# Swaps in an antibody Fv against a Phytophthora infestans RXLR effector

The starting design is an antibody Fv whose heavy and light chains both meet the target, an RXLR effector family protein from Phytophthora infestans (possibly one domain of it). All structures and binding effects described here are computed predictions, with no measurement behind them.

Target: MINATPAYKKTYSAFERLGLKTENGVFGTTALKIWADKVRVLNPANAGSIMLKILLKRFDEFKMARYIEASKFSSQSESIAKDLREALFTKWKNAGIQPSFIKSKLARRPKPPHPHLGGNNDEKIVKAYTNFLQHG

Starting design: VH: EVQLVESGGGLVQPKGSLKLSCAASGFTFSDWAMNWVRQAPGKGLEWVARITGDMDDYVTYYADSVKDRFTISRDDSQSMLYLQMNNLKTEDTAMYYCVRVYPQYWGQGTSVTVSS VL: DIQMTQSPASLSASVGETVTITCRASGNVGGDVAWFQQKQGKSPQLLVYNNDLANDGVPSRFSGSGSGTQYSLKINSLQPEDFGSYYCQHDGYPSWTFGGGTKLEIK

Predicted starting complex, target first:
């Protein structure tokens, strides 16, 4: 399927060469932005879902949801965050995941170390996903 | 638009086997988790099994009542969902429905009768 | 596993009446409740999802409500086509659980 295509495999190899280790601070990095631009060139129809699938091999999806929410209003990371948020919410919807499940999974992760960067982003994520289910 | 069509039901003896199929159309099948739900004659609805899509690496889940006897699988290239039922019991007698997750679309069902 | 206790098991009502069917969950399901109508010999039809969101094409006389462990389906101004069986569902992840059903019959 997606991870069987030459474009996916090329994109995955490029990600591995970045050497990114943790979710913390990954969004907004020049390395990630350059990689995201390569993904869009190589996979114009499916860039968001391909980026998400590759990132989820390394990073926890619920911690990523917090960083996506914190990053979507940054000028440097807004485009990546929006693409990843749509892909993540679509993944959850298509898996049959409900907002209460998201709430419980977020609550089981340690709070982010910077309170005013998203100490209460969990409620925003759950509300945004609830709205996503209602609109599409 | 979204259509789910089950097939493969029939009469089978206890301890026998049967494989159900569900042909899906009207959506990108590989993106979606799929379920089997059953309803015994005159009874309520019972969830049987789920298989996730490509983004979730095809993880399977089963109700305790069918675990180790039933196997859910899919062929995304043909847009087909399957339920392999082994060691069938009379309590497996039911109408079996193919169901896509959220929003839920239901097929018309295929009937399985397990009788000696 | 969450258990859904649906009541009443059967209900008789006249056309034009308003009826309420309830489901109690064995734990907090956070609004992950769907409601179905099933007519004799047919597959279930989705009425309500996410507690209170009507499915496309469902008449406005059907409404869901509730929170925590207590949920209800209300049918205002019953029509002849509304008689049949109704099921609540906890449509959580990874498994689903259904209420025992309510048979709604014409009085």
């Amino acid at each position: 399927m997606i991870n069987a295509t030459p474009a996916y495999k090329k994109t995955y190899s490029a990600f591995e060469r970045l050497g990114l280790k943790t979710e913390n601070g990954v969004f907004g990095t020049t390395a990630l932005k350059i990689w995201a631009d390569k993904v869009r060139v190589l996979n114009p129809a499916n860039a968001g879902s391909i980026m998400l699938k590759i990132l989820l091999k390394r990073f926890d999806e619920f911690k990523m949801a917090r960083y996506i929410e914190a990053s979507k209003f940054s000028s440097q990371s807004e485009s990546i965050a929006k693409d990843l948020r749509e892909a993540l919410f679509t993944k959850w919807k298509n898996a049959g995941i409900q907002p209460s499940f998201i709430k419980s999974k977020l609550a089981r992760r340690p709070k982010p170390p910077h309170p005013h960067l998203g100490g209460n982003n969990d409620e925003k994520i759950v509300k945004a996903y609830t709205n996503f289910l209602q609109h599409g | 638009e979204v259509q789910l069509v089950e097939s493969g039901g029939g009469l089978v003896q206890p301890k026998g086997s049967l494989k159900l199929s569900c042909a899906a159309s009207g959506f990108t099948f590989s993106d979606w988790a799929m379920n089997w739900v059953r309803q015994a004659p005159g009874k309520g609805l019972e969830w049987v099994a789920r298989i996730t899509g490509d983004m979730d690496d095809y993880v399977t889940y089963y109700a305790d009542s069918v675990k180790d006897r039933f196997t859910i699988s899919r062929d995304d290239s043909q847009s087909m969902l399957y339920l392999q039922m082994n060691n069938l019991k009379t309590e497996d007698t039911a109408m079996y429905y193919c169901v896509r997750v959220y929003p839920q679309y239901w097929g018309q069902g295929t009937s399985v009768t397990v009788s000696s | 596993d969450i258990q859904m206790t649906q009541s009443p098991a059967s209900l008789s009502a006249s056309v034009g009446e308003t009826v309420t069917i309830t489901c109690r969950a064995s734990g907090n399901v956070g609004g992950d409740v769907a409601w179905f109508q099933q007519k004799q010999g047919k597959s279930p039809q989705l009425l309500v999802y996410n507690n209170d969101l009507a499915n496309d094409g469902v008449p406005s006389r059907f409404s869901g409500s509730g929170s925590g462990t207590q949920y209800s389906l209300k049918i205002n101004s019953l029509q002849p086509e509304d008689f049949g069986s109704y099921y609540c569902q906890h449509d959580g992840y990874p498994s689903w659980t259904f209420g025992g059903g309510t048979k709604l019959e014409i009085k």

Binder residues carry the prefix H: for the heavy chain or L: for the light chain, and residues without a prefix belong to the target. Numbering runs sequentially along each chain and follows no antibody scheme.

CDR-H1 and CDR-H3 meet the stretch from K93 to G96, where a helix ends and turns into a loop, and CDR-H3 also reaches L133. CDR-H2 lies against the target's N-terminus and the helical residues S49, L52, K53 and K91. The light chain covers I97, Q98, S100 and F101, and touches Q134.

## Round 1: H:D56Y

The swap is D to Y at position 56 in CDR-H2, and the modelled interaction gets much weaker. H:D56 rests against K91 and forms a salt bridge with it, whereas the tyrosine variant has no reliable predicted placement. Losing the negative charge beside the lysine is a likely cause, and the bulk of the ring may add to it.

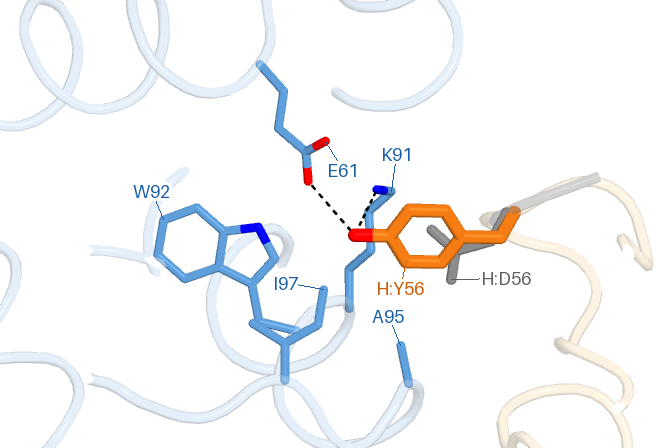
H:D56Y near target residues K91, W92 and A95, with the old side chain in gray, the new one in orange and the target's residues in blue. In every panel, a dashed line is a polar contact in that particular model; the text counts only contacts that most of the models share.

## Round 2: H:D57S

Changing D to S at position 57 in CDR-H2 is expected to reduce affinity sharply. H:D57 only grazes K53, yet with serine the binding arrangement becomes uncertain. So light a contact does not explain the loss by itself. The aspartate may offer electrostatic attraction to the lysine or help shape the loop.

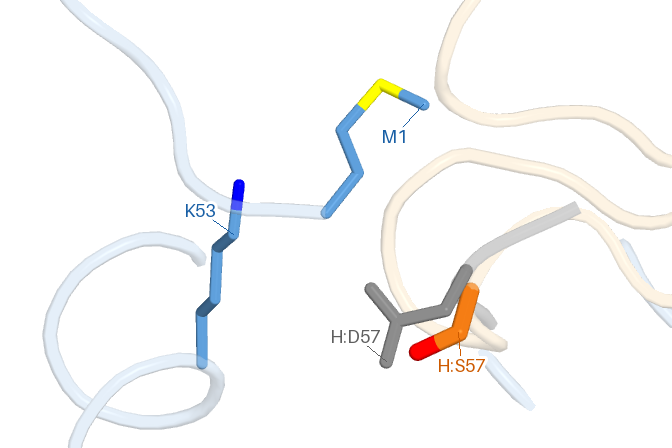
H:D57S with target residues M1 and K53.

## Round 3: H:V101T

With V to T at position 101 in CDR-H3, the modelled interaction weakens greatly. H:V101 sits against N94, A95 and G96, and the threonine variant cannot be placed with confidence. The two side chains are nearly the same shape, which points to polarity: a hydroxyl replacing a methyl may be shielded from water without finding a hydrogen-bond partner.

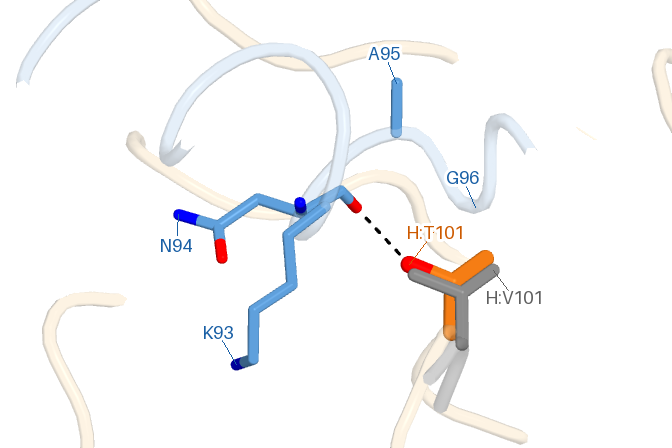
H:V101T beside target residues N94, A95 and G96.

## Round 4: H:M55L

Swapping M to L at position 55 in CDR-H2 makes the modelled interaction far weaker. H:M55 nestles among S49, L52, K53 and K91, while leucine gives no dependable model of the complex. Both residues are hydrophobic, so the shorter leucine may lack the reach or shape to fill this site.

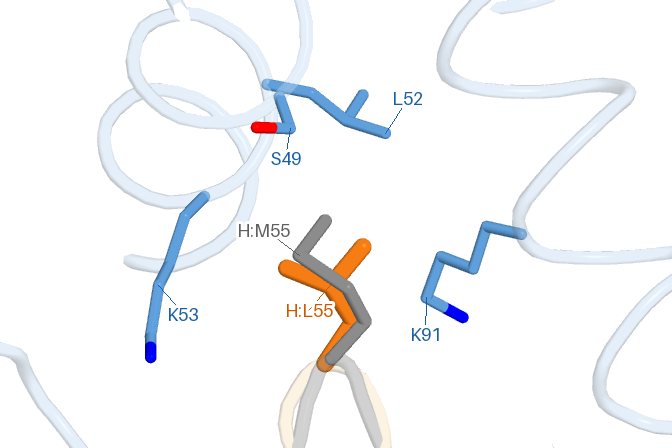
H:M55L among target residues S49, L52, K53 and K91.

## Round 5: H:Y102E

Y to E at position 102 in CDR-H3 is expected to reduce affinity by a wide margin. H:Y102 leans on K93 and L133, and with glutamate the predicted docking is unreliable. Although an acid could in principle pair with K93, the site seems to prefer a broad ring that can cover the leucine and the lysine's hydrocarbon stem.

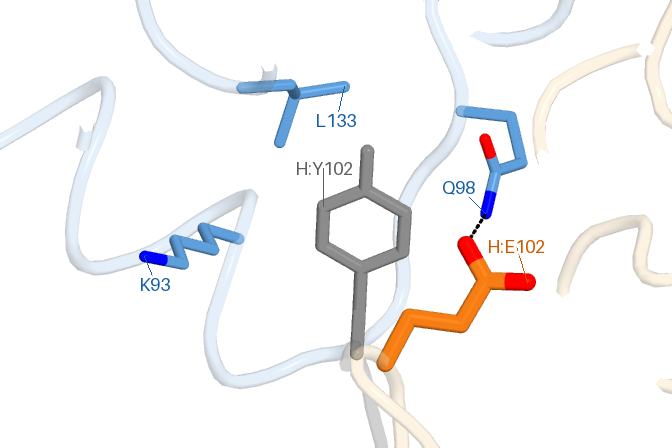
H:Y102E with target residues K93, Q98 and L133.

## Round 6: H:Y58V

After the swap of Y to V at position 58 in CDR-H2, the modelled interaction is much weaker. H:Y58 makes only marginal contact with M1, but the valine variant has no trustworthy placement. The contacts leave the size of this loss unexplained, though the ring may support the loop's conformation.

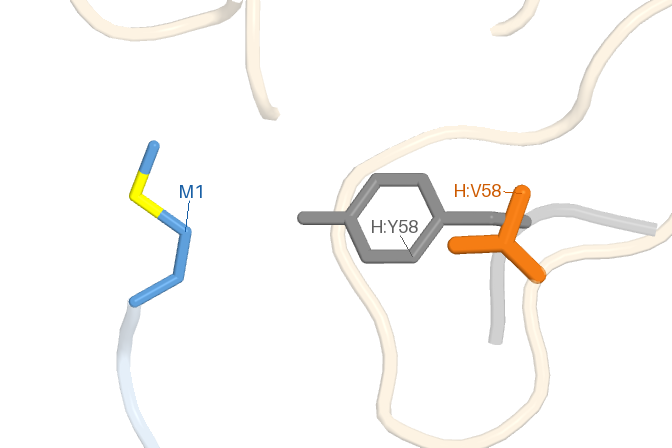
H:Y58V near target residue M1, with the variant laid onto the earlier design's pose.

## Round 7: L:Y93M

The light chain takes Y to M at position 93 in CDR-L3, and the modelled interaction gets weaker. L:Y93 lies against both I97 and F101, whereas methionine keeps only F101. Elsewhere, the backbone of H:D31 gains a hydrogen bond to N94 and H:Y102 meets Q98, but these do not make up the difference. A slim chain probably covers this hydrophobic patch less well than a flat ring.

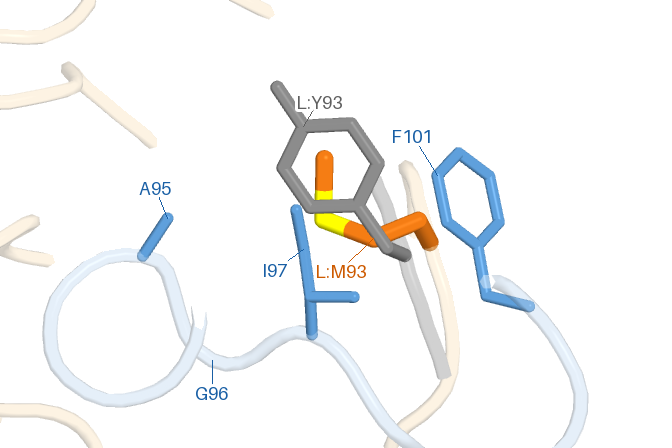
L:Y93M beside target residues I97 and F101.

## Round 8: L:Y93E

At the same site, Y to E at position 93 is expected to reduce affinity severely. The tyrosine's contacts with I97 and F101 give way to a complex that cannot be modelled with confidence. Together with methionine, this suggests an order of preference for the patch: an aromatic ring, then a flexible hydrophobic chain, and last a charged group.

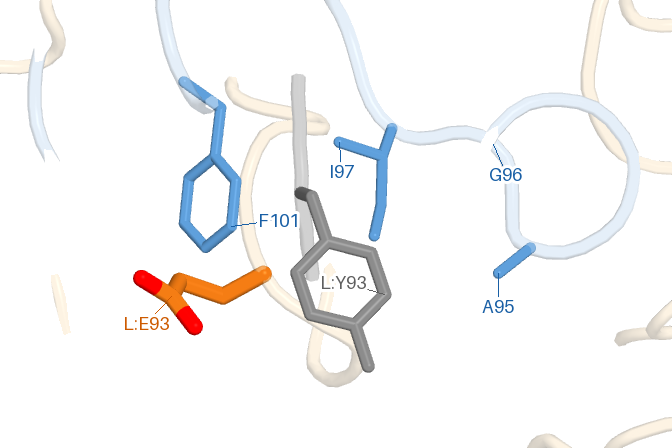
L:Y93E beside target residues I97 and F101.

## Round 9: H:V101H

Replacing V with H at position 101 in CDR-H3 leaves the modelled interaction far weaker. Valine fits against N94, A95 and G96, while histidine yields no convincing arrangement. Histidine is both larger and more polar, so this result and the threonine one are consistent with a need for a compact, nonpolar side chain.

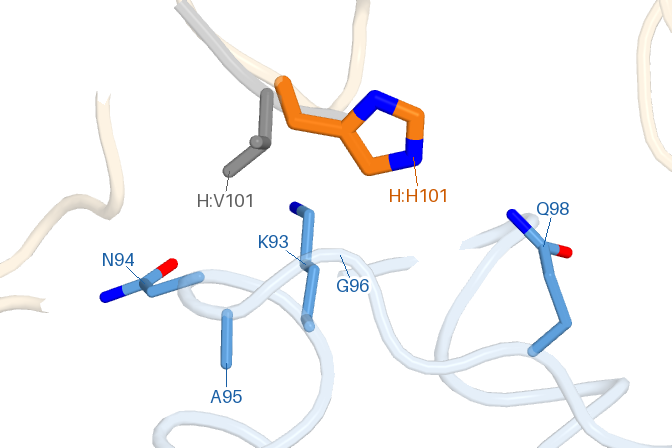
H:V101H with target residues N94, A95, G96 and Q98.

## Round 10: L:D32L

The swap of D to L at position 32 in CDR-L1 is expected to reduce affinity substantially. L:D32 touches Q98 and hydrogen-bonds to S100, and the leucine variant's position on the target is uncertain. A leucine side chain cannot accept that bond, which probably makes it a poor match for these polar neighbours. The starting design is still the best design so far.

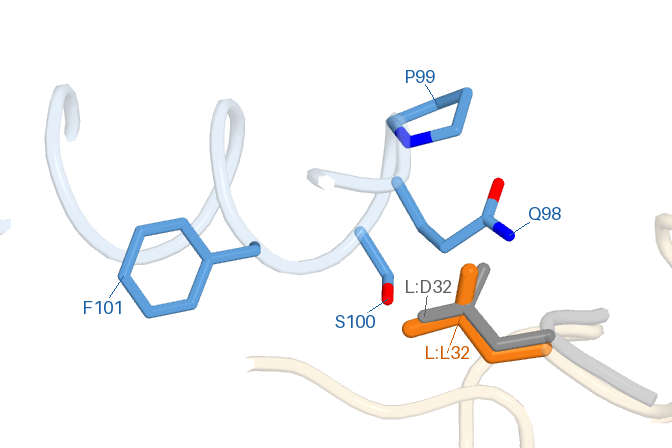
L:D32L near target residues Q98 and S100, with the variant laid onto the earlier design's pose.

## Round 11: L:D91H

With D to H at position 91 in CDR-L3, the modelled interaction gets stronger. L:D91 hydrogen-bonds to Q98, and histidine retains a bond to that residue while also resting against it. The backbone of H:D31 gains a hydrogen bond to N94 as well. That bond also appears in round 7, so the likelier source of the gain is a ring that adds contact surface while staying polar. L:H91 is carried forward in the best design so far.

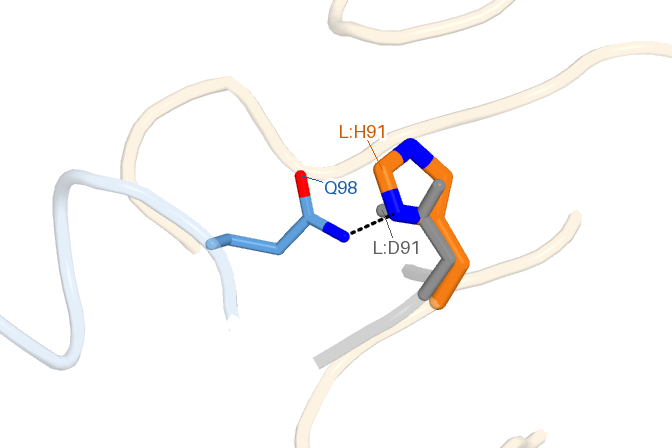
L:D91H next to target residue Q98.

## Round 12: H:M55F

On the design carrying L:H91, M to F at position 55 in CDR-H2 leaves the modelled interaction about the same. Phenylalanine keeps methionine's contacts with S49, L52, K53 and K91 and extends to L56. Set beside the leucine result, this suggests that the site accepts hydrophobic side chains with enough reach. The added contact brings no clear predicted benefit, and H:M55 stays.

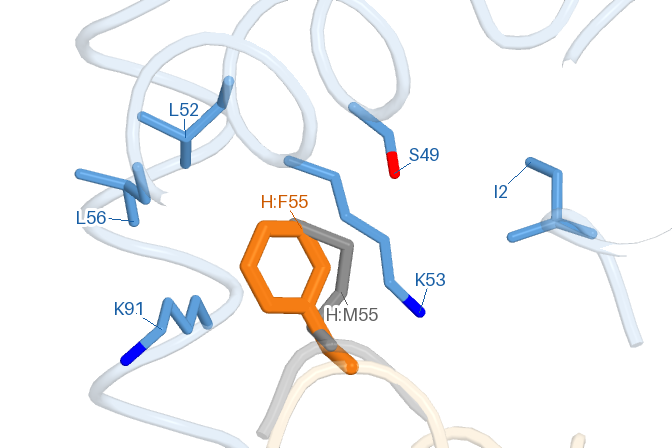
H:M55F among target residues S49, L52, K53, L56 and K91.

## Round 13: H:P103R

Changing P to R at position 103 in CDR-H3 is expected to enhance affinity. H:P103 merely brushes K93, whereas arginine hydrogen-bonds to the backbone of Q134. H:Y102 also gains contact with G136, and H:D54 with I2. The long, positively charged side chain plausibly suits an exposed carbonyl at the end of the target's last helix, and removing proline may let the loop adjust. H:R103 joins L:H91 in the best design so far.

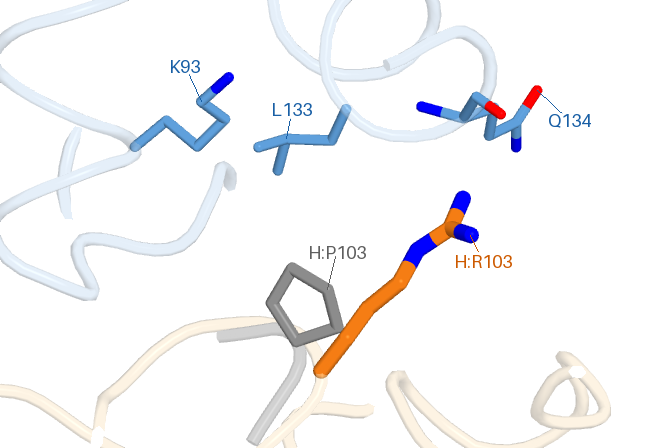
H:P103R with target residues K93, L133 and Q134.

## Round 14: H:A33V

A to V at position 33 in CDR-H1 makes the modelled interaction much weaker. Like alanine, valine touches A95 and forms a backbone-to-backbone hydrogen bond with N94, so the losses lie elsewhere. H:R50 loses its hydrogen bond to the A95 backbone, H:D56 no longer rests against K91, and H:Y102 leaves G136. A new hydrogen bond from L:N50 to Q98 does not compensate. The extra methyl groups probably shift a closely fitted interface, and H:A33 stays.

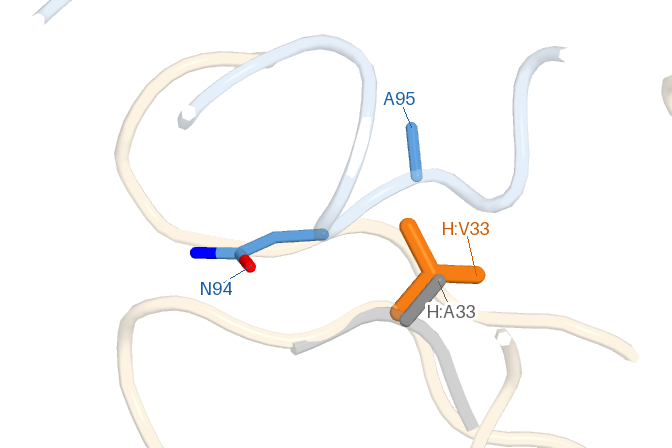
H:A33V beside target residues N94 and A95.

## The final design

The best design overall is the one from round 13, which combines D to H at light-chain position 91 with P to R at heavy-chain position 103. Its modelled interaction is much stronger than that of the starting design, and its interface is predicted with confidence. In this model H:D57 forms a salt bridge with K53, H:Y58 rests against M1, and H:Y102 hydrogen-bonds to the backbone of L133.

Final design: VH: EVQLVESGGGLVQPKGSLKLSCAASGFTFSDWAMNWVRQAPGKGLEWVARITGDMDDYVTYYADSVKDRFTISRDDSQSMLYLQMNNLKTEDTAMYYCVRVYRQYWGQGTSVTVSS VL: DIQMTQSPASLSASVGETVTITCRASGNVGGDVAWFQQKQGKSPQLLVYNNDLANDGVPSRFSGSGSGTQYSLKINSLQPEDFGSYYCQHHGYPSWTFGGGTKLEIK

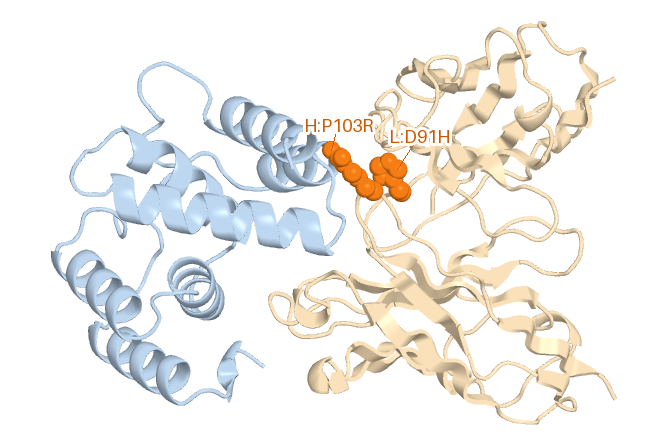
The whole final complex, with the target in pale blue, the binder in pale orange and the side chains that differ from the start as orange spheres.

## What this target wants from a binder

Around N94, A95 and G96, the predictions favor small nonpolar side chains, with alanine at H:33 and valine at H:101. Facing K53 and K91, they favor keeping the aspartates at H:56 and H:57, next to a long hydrophobic residue at H:55, either methionine or phenylalanine. H:D54 and H:R50 also form polar bonds with the target, but neither is tested by a swap.

Tyrosine is preferred at L:93 against I97 and F101, at H:102 against K93 and L133, and at H:58 near M1. The polar residues Q98 and S100 are best matched by hydrogen-bonding partners, histidine at L:91 and aspartate at L:32, and arginine at H:103 extends the interface to the backbone of Q134.

The predictions argue against extra bulk at H:33, polar groups at H:101, glutamate in place of the tyrosines at H:102 and L:93, and removal of the acids at H:56, H:57 or L:32. Similar chemistry is no guarantee, as leucine at H:55 shows, and even a residue with little direct contact can be costly to replace.